# Design review: a minibinder for a bacterial TPA1/OFD1 domain protein

A valine on an exposed strand sits at the middle of this site, offering a binder both its backbone and its side chain. It belongs to the target, a bacterial prolyl 3,4-dihydroxylase TPA1/OFD1 N-terminal domain-containing protein.

Target sequence: MILPDFSRTVNRSDPFPNFRSQDVIDRELADAMLDWLDEEAPWKLRIADFYEQHEFSLSDRPGPGILGAFTSGPFVKAVGSELSRRFAAPSLALVDVTVHRLVEGQTIKVHNDEIGEEETHRLLLQVNRGWRAEQGGLLMLFAGDDSASLTDVVMPSHRSAFAFEISQQSYHAVSTVRTGARDTIVYTFRKTG

Starting minibinder, 63 residues: MKIKIRIDVGDQEISAEQVITLLKLVLGEEMVRDLFPPGVKLEDLHIVRIGNNVYVEKIDKNQ

Predicted structure:
Amino acid sequence: MILPDFSRTVNRSDPFPNFRSQDVIDRELADAMLDWLDEEAPWKLRIADFYEQHEFSLSDRPGPGILGAFTSGPFVKAVGSELSRRFAAPSLALVDVTVHRLVEGQTIKVHNDEIGEEETHRLLLQVNRGWRAEQGGLLMLFAGDDSASLTDVVMPSHRSAFAFEISQQSYHAVSTVRTGARDTIVYTFRKTG
Amino acid sequence: MKIKIRIDVGDQEISAEQVITLLKLVLGEEMVRDLFPPGVKLEDLHIVRIGNNVYVEKIDKNQ
Repeated sequence: MILPDFSRTVNRSDPFPNFRSQDVIDRELADAMLDWLDEEAPWKLRIADFYEQHEFSLSDRPGPGILGAFTSGPFVKAVGSELSRRFAAPSLALVDVTVHRLVEGQTIKVHNDEIGEEETHRLLLQVNRGWRAEQGGLLMLFAGDDSASLTDVVMPSHRSAFAFEISQQSYHAVSTVRTGARDTIVYTFRKTG
Repeated sequence: MKIKIRIDVGDQEISAEQVITLLKLVLGEEMVRDLFPPGVKLEDLHIVRIGNNVYVEKIDKNQ
């Protein structure tokens, strides 16, 4: 049974509640996922006012073989349980598991993801083998909606995760990707109760 | 004005020179001017690594 490993996790409360984890999945699994994303994944280009990215629902189109683990009941339950525990959220239901890819020139402008109570918690799992800082695509966290309020920069390191509570204060952005493809598996949950 | 930016680099090795390059890539030239008031140079920033985090801040020396 393939489960995420949150033993290397650090909690933060600023600029908004979040935690970050390293080595969440085995290297073999992460590398296999990336290879599938490069060769077979059913990417669809989405263009919106503050971002452009390739994406698809992994829940709808799971990968073959061991890649089915990312949307398996046990794996999803483990992610939801960790979010519930670390954010003291009593019950979370999965909304979707999606994959997002940013390529050269793409960026995500400052936003907070707040759209009411439909989506309340996210975990961002990175599959970016050998990512270097000069490639860009860096997660930026802000104390307010002003770019001058930048407080944190987080590398989208391979096998790492970033998780947060969605709120009116959860401002973040992704800096422009300069080279390569930046891939993120996004687990989105909603509070029930 | 005190500038404090925390950079989570995970297990990656990164030098102070690479941190300055990263800030230029993230902020861009115009944003750097807005975040660092006139007379503040990037090389004058205090850069400290503690575990997986690199901290960047300005130390005011008023003497």

All structures here are predicted, and every effect on binding comes from a model's scoring of the interface, not from measurement.

The valine is target V153. The binder's first strand pairs with the backbone of target T151, V153 and M155, while its first helix lies across target A133, L138 and M140. Mutations are always in the binder, and each candidate is built on and compared with the reference, the best design so far.

1. R6G/L35A changes a first-strand arginine that forms salt bridges with target D14 and D152, and a second-helix leucine resting on target A148. The candidate is inferior by the score and has no reliable pose. Glycine gives up the salt bridges and probably loosens the strand, though the shortened leucine may contribute.

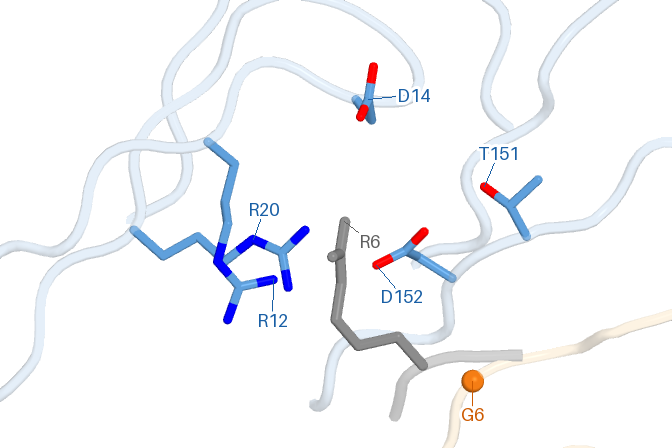
R6G, with the old side chain in gray, the new residue in orange and target R12, D14, R20, T151 and D152 in blue. These views use one predicted model apiece and draw its polar contacts as dashes; the text counts only contacts that most of the models share.

2. D8L/L25F replaces a strand aspartate paired with target R20 and a first-helix leucine that grazes target E134 and R178. By the score, the result is inferior. The model cannot place the binder with confidence; losing the charge pair is a plausible cause, but the phenylalanine's effect cannot be separated from it.

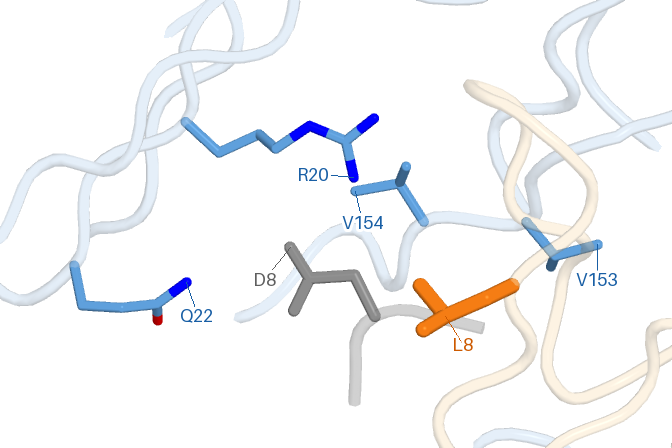
D8L, laid onto the reference pose, with target R20, Q22, V153 and V154.

3. I7Y/L22Y alters the strand residue lying against target V153 and the helix residue covering target A133 and L138. This pair scores as inferior, with no dependable binding geometry. Two large, polar-tipped rings may fit poorly over this aliphatic patch.

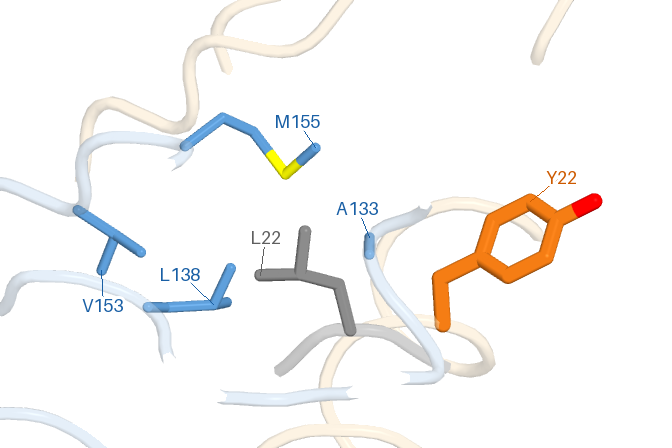
L22Y beside target A133, L138, V153 and M155.

4. I5L/L22I exchanges isomers at two positions: binder I5 only brushes target L150, T151 and V153, while L22 sits on target A133 and L138. The candidate is far superior by the score and becomes the reference. L5 now packs along target L150 through V153, and I22 keeps its predecessor's partners. Binder T21, L25 and V26 gain packing on target E134, L138 and L150 respectively, while binder M31 leaves target S147. The strand and first helix seem to seat more closely, though neither mutation can be credited alone.

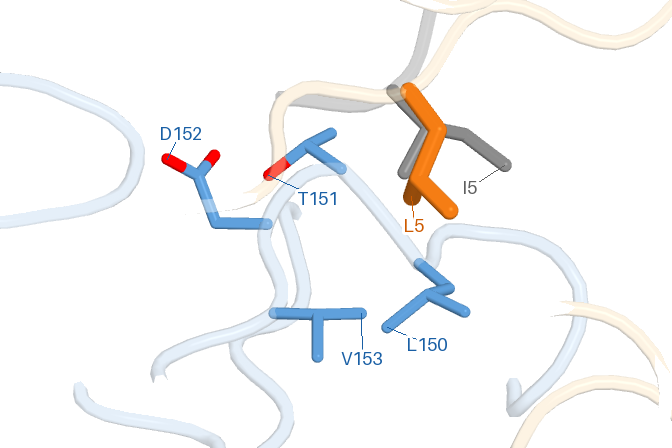
I5L with target L150, T151, D152 and V153.

5. D11L/I22F replaces a loop aspartate, which pairs with target R8 but lies near target D23, and the isoleucine over target A133 and L138. The score puts it far inferior to the reference. No trustworthy pose emerges, perhaps because the ring crowds the patch, the salt bridge is gone, or both.

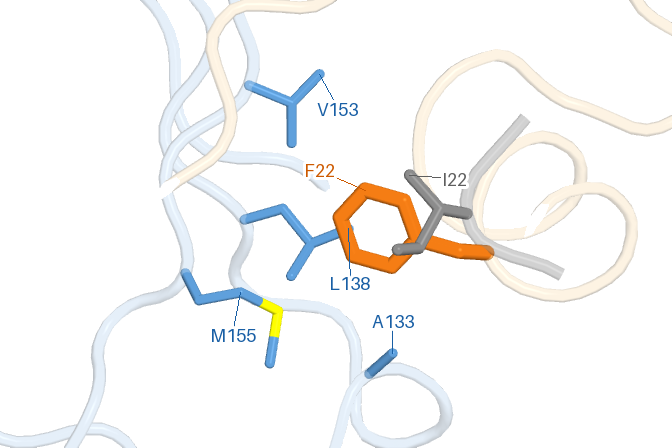
I22F, laid onto the reference pose, with target A133, L138, V153 and M155.

6. I7Y/L25R changes the isoleucine on target V153 and the leucine now packed against target E134, L138 and R178. It is far inferior by the score, and its placement is uncertain. Arginine could be repelled by target R178, and tyrosine may again be hard to accommodate.

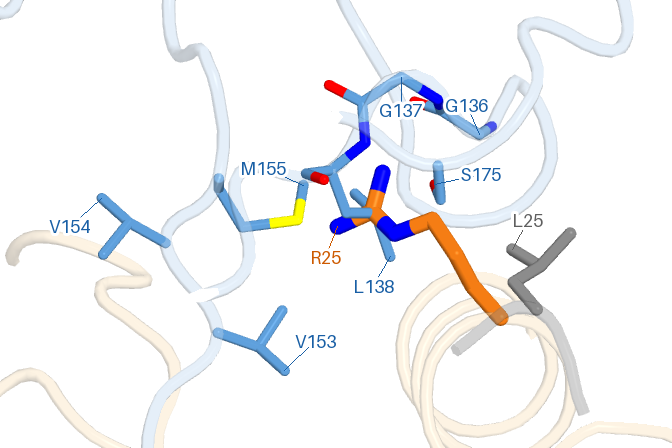
L25R, laid onto the reference pose, with target residues including G136, L138 and S175.

7. R33K/D34K puts lysines at two second-helix positions that have no lasting contact with the target. Superior by the score, this candidate becomes the reference. Neither lysine makes a steady contact either, so the interface does not explain the gain.

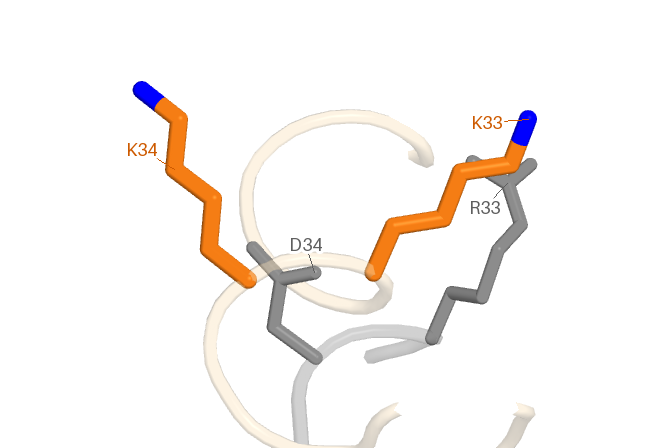
R33K/D34K, with no target residue near enough to draw.

8. I3L/V40L changes a first-strand residue and a loop residue, neither in steady contact with the target. The candidate scores as superior, and both leucines are carried forward in the new reference. They add no contacts; better packing within the binder is only a possibility.

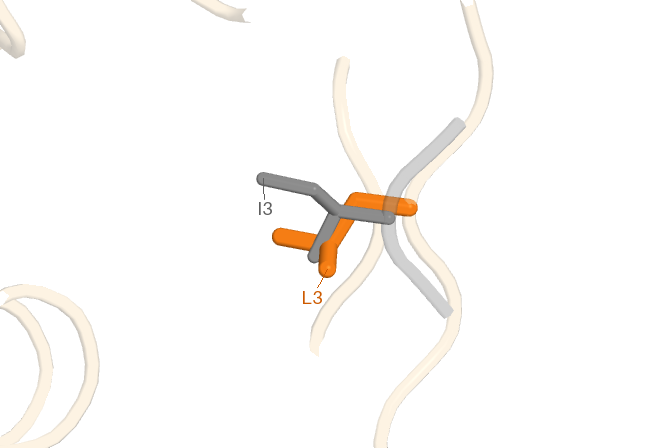
I3L, with no target residue within drawing range.

9. Q18E/V48T alters a first-helix glutamine hydrogen-bonded to target E134 and a second-strand valine outside the interface. The score is essentially unchanged, and the reference stays. E18 forms a salt bridge with target R132 but sits close to the negative E134, so attraction and repulsion may cancel. T48 finds no partner.

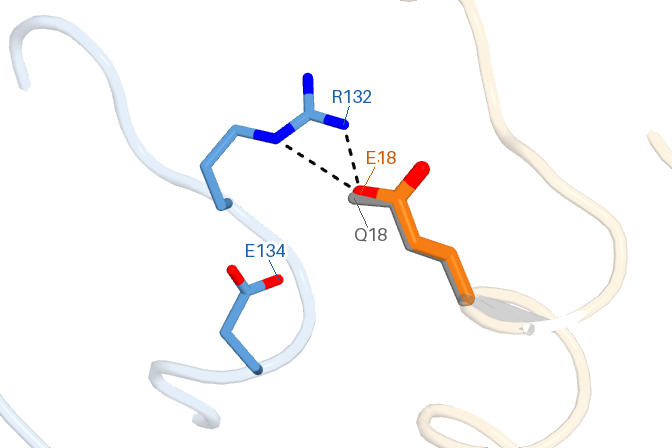
Q18E with target R132 and E134.

10. I22T/L27H places polar residues in the first helix, where I22 covers target A133 and L138 and L27 skims target L150. By the score it is far inferior. T22 keeps L138 but loses A133, binder L25 comes off L138, and H27 remains marginal. A smaller, more polar residue at 22 probably covers the hydrophobic patch less well, although histidine could also disturb the helix.

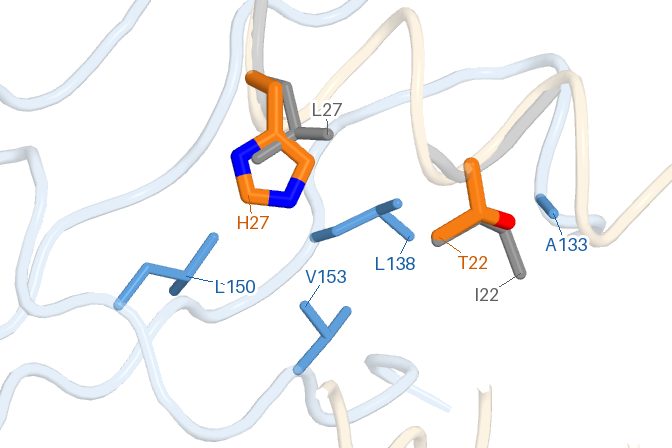
I22T/L27H with target A133, L138, L150 and V153.

11. Q18E/L25N changes the glutamine bonded to target E134 and the leucine lying on target L138 and R178. The candidate is level with the reference and is not adopted. E18 again pairs with target R132, while N25 hydrogen-bonds to target S175 and the backbone of T176. These bonds may make up for the lost packing.

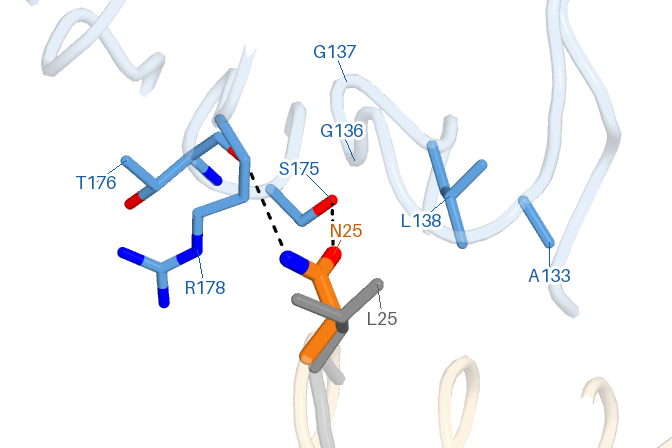
L25N among target residues including L138, S175, T176 and R178.

12. Q18A/V26M replaces the same glutamine, partner of target E134, and a first-helix valine nestled among target L138, M140, L150 and V153. The outcome is far inferior by the score. M26 keeps those neighbours and reaches target S175, but binder L25 loses L138 and A18 hardly meets E134. The longer methionine may displace the helix, and the missing hydrogen bond may add to the cost.

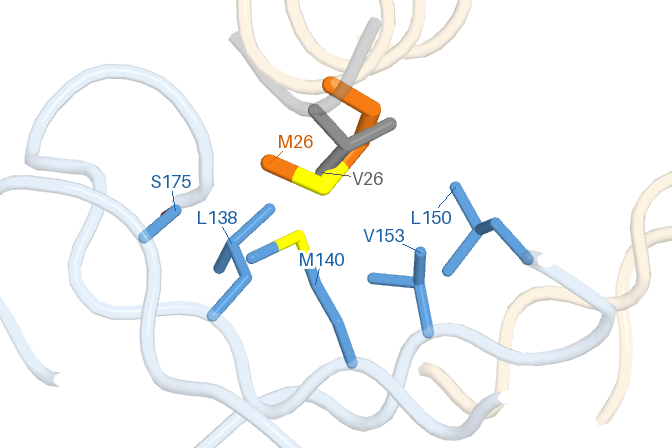
V26M with target L138, M140, L150, V153 and S175.

13. I7Q/N53R changes the isoleucine against target V153 and a third-strand asparagine just within reach of target R12. This candidate scores as far inferior, and the model settles on no convincing pose. A polar amide over V153 and a positive charge near R12 are both plausible liabilities.

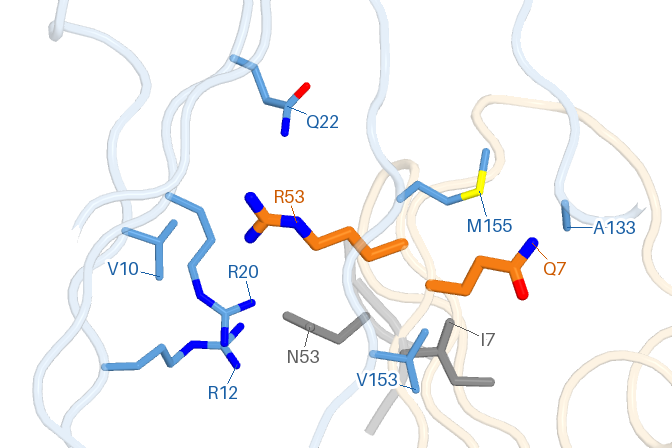
I7Q/N53R with target residues including R12, R20, V153 and M155.

14. I7F/N53E alters the same two residues, next to target V153 and R12 respectively. The score shows no real difference, so the reference stands. F7 packs against V153, and E53 forms salt bridges with target R12 and R20. A nonpolar ring can apparently fit at position 7, though the new charge pairs could be masking a cost.

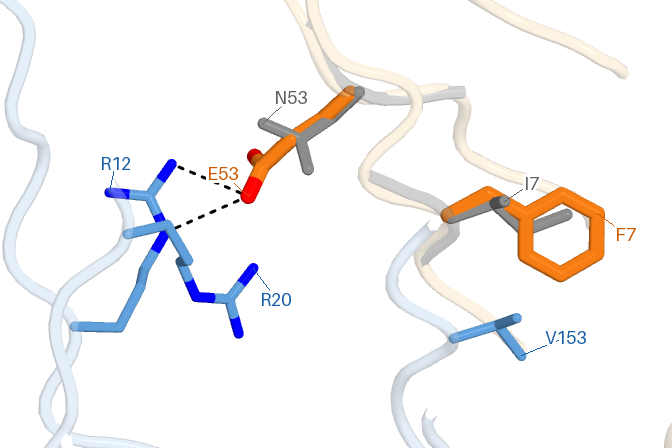
I7F/N53E with target R12, R20 and V153.

15. R6K/L25I replaces the arginine that pairs with target D14 and D152 close to target R12 and R20, and the leucine on target L138 and R178. It scores on a par with the reference, which is retained. K6 keeps the salt bridges and strand pairing without the close like charges. I25 touches target E134, G136 and R178 but not L138. The mutations may each be neutral or may offset each other.

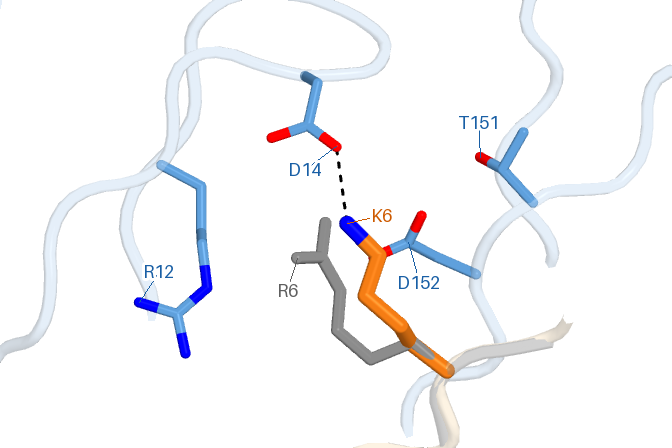
R6K with target R12, D14, T151 and D152.

16. L25K/V26M changes adjacent helix residues, the first on target L138 and R178, the second on target L138, M140, L150 and V153. The pair is far inferior by the score. K25 brings a positive charge near R178, M26 trades L150 and V153 for target S175, and binder T21 loses target E134. Repulsion and added bulk probably unseat the helix.

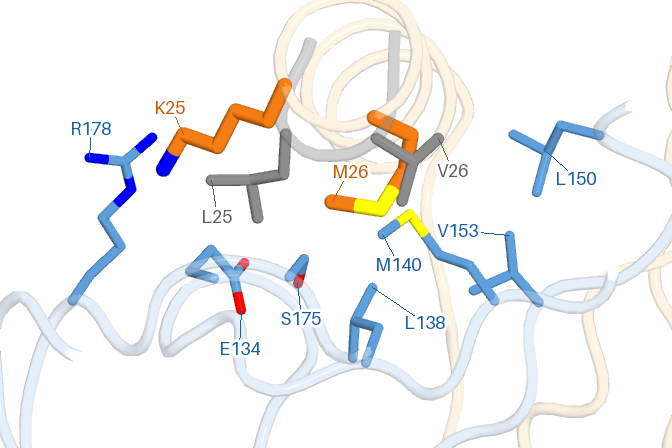
L25K/V26M with target residues including L138, M140, S175 and R178.

17. V9A/L25K alters a loop valine resting on target M155 and the leucine against target L138 and R178. By the score, it is inferior. A9 scarcely reaches M155, and binder I7 loses target V153. K25 packs against target E134 and hydrogen-bonds to its backbone, yet remains near R178. Thinner packing and charge repulsion may outweigh the new bond.

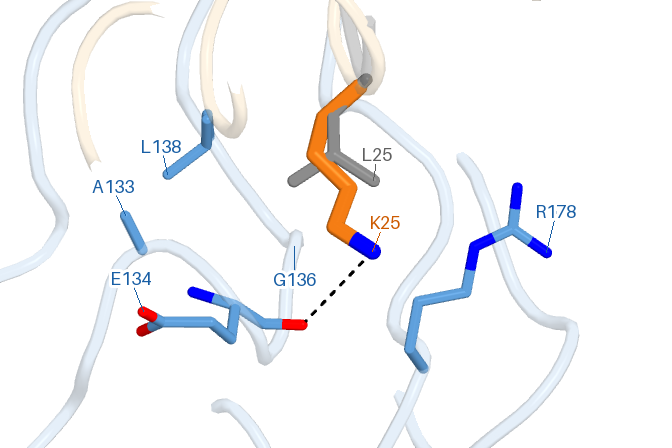
L25K with target A133, E134, G136, L138 and R178.

18. V9I/D11I changes two loop residues, the valine on target M155 and the aspartate paired with target R8. The candidate is inferior by the score. Both isoleucines make only glancing contact, and binder L25 leaves target L138, although binder Q18 gains packing on target E134. The loop seems to surrender its salt bridge and packing for little return.

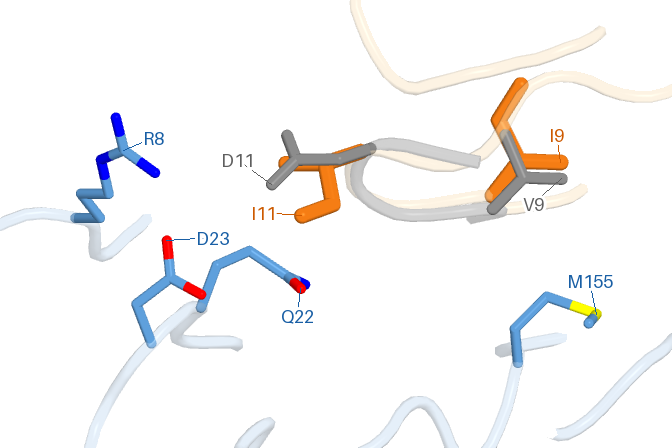
V9I/D11I with target R8, Q22, D23 and M155.

The best design overall is candidate 8, which carries I3L/I5L/L22I/R33K/D34K/V40L. It is far superior to the start by the score, and its interface is predicted with confidence.

Final sequence: MKLKLRIDVGDQEISAEQVITILKLVLGEEMVKKLFPPGLKLEDLHIVRIGNNVYVEKIDKNQ

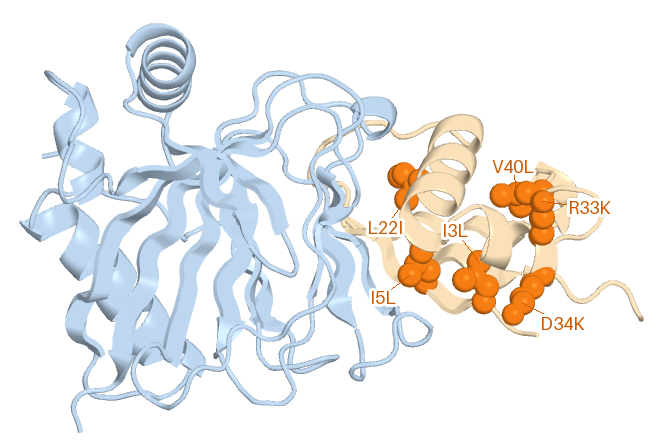
The whole final complex, with the target in pale blue, the binder in pale orange and side chains that differ from the start as orange spheres.

The predictions favor a binder that pairs a strand with target T151 to M155 and lays a helix over the adjoining hydrophobic patch. Because mutations come in pairs, preferences at single positions are inferences. The largest gain comes with leucine at binder position 5 together with isoleucine at 22. Around them, the favored side chains are nonpolar at 7, where isoleucine or phenylalanine meets target V153, and compact at 9 and 26, where valines meet target M155 and the surface around L138. Binder position 25 accepts leucine, isoleucine or a hydrogen-bonding asparagine.

At the rim, the predictions favor complementary charges: arginine or lysine at binder position 6 for target D14 and D152, and aspartates at 8 and 11 for target R20 and R8. Glutamine or glutamate serves at 18. Extra salt bridges bring no net gain in these candidates, whereas two pairs of mutations outside the interface do.

The binder substitutions to avoid, each seen only in inferior candidates, include tyrosine or glutamine at 7, aromatics or threonine at 22, methionine at 26, and positive charges at 25 or 53, next to target arginines. Candidates that remove the charge at binder position 6, 8 or 11 are also predicted to bind less well.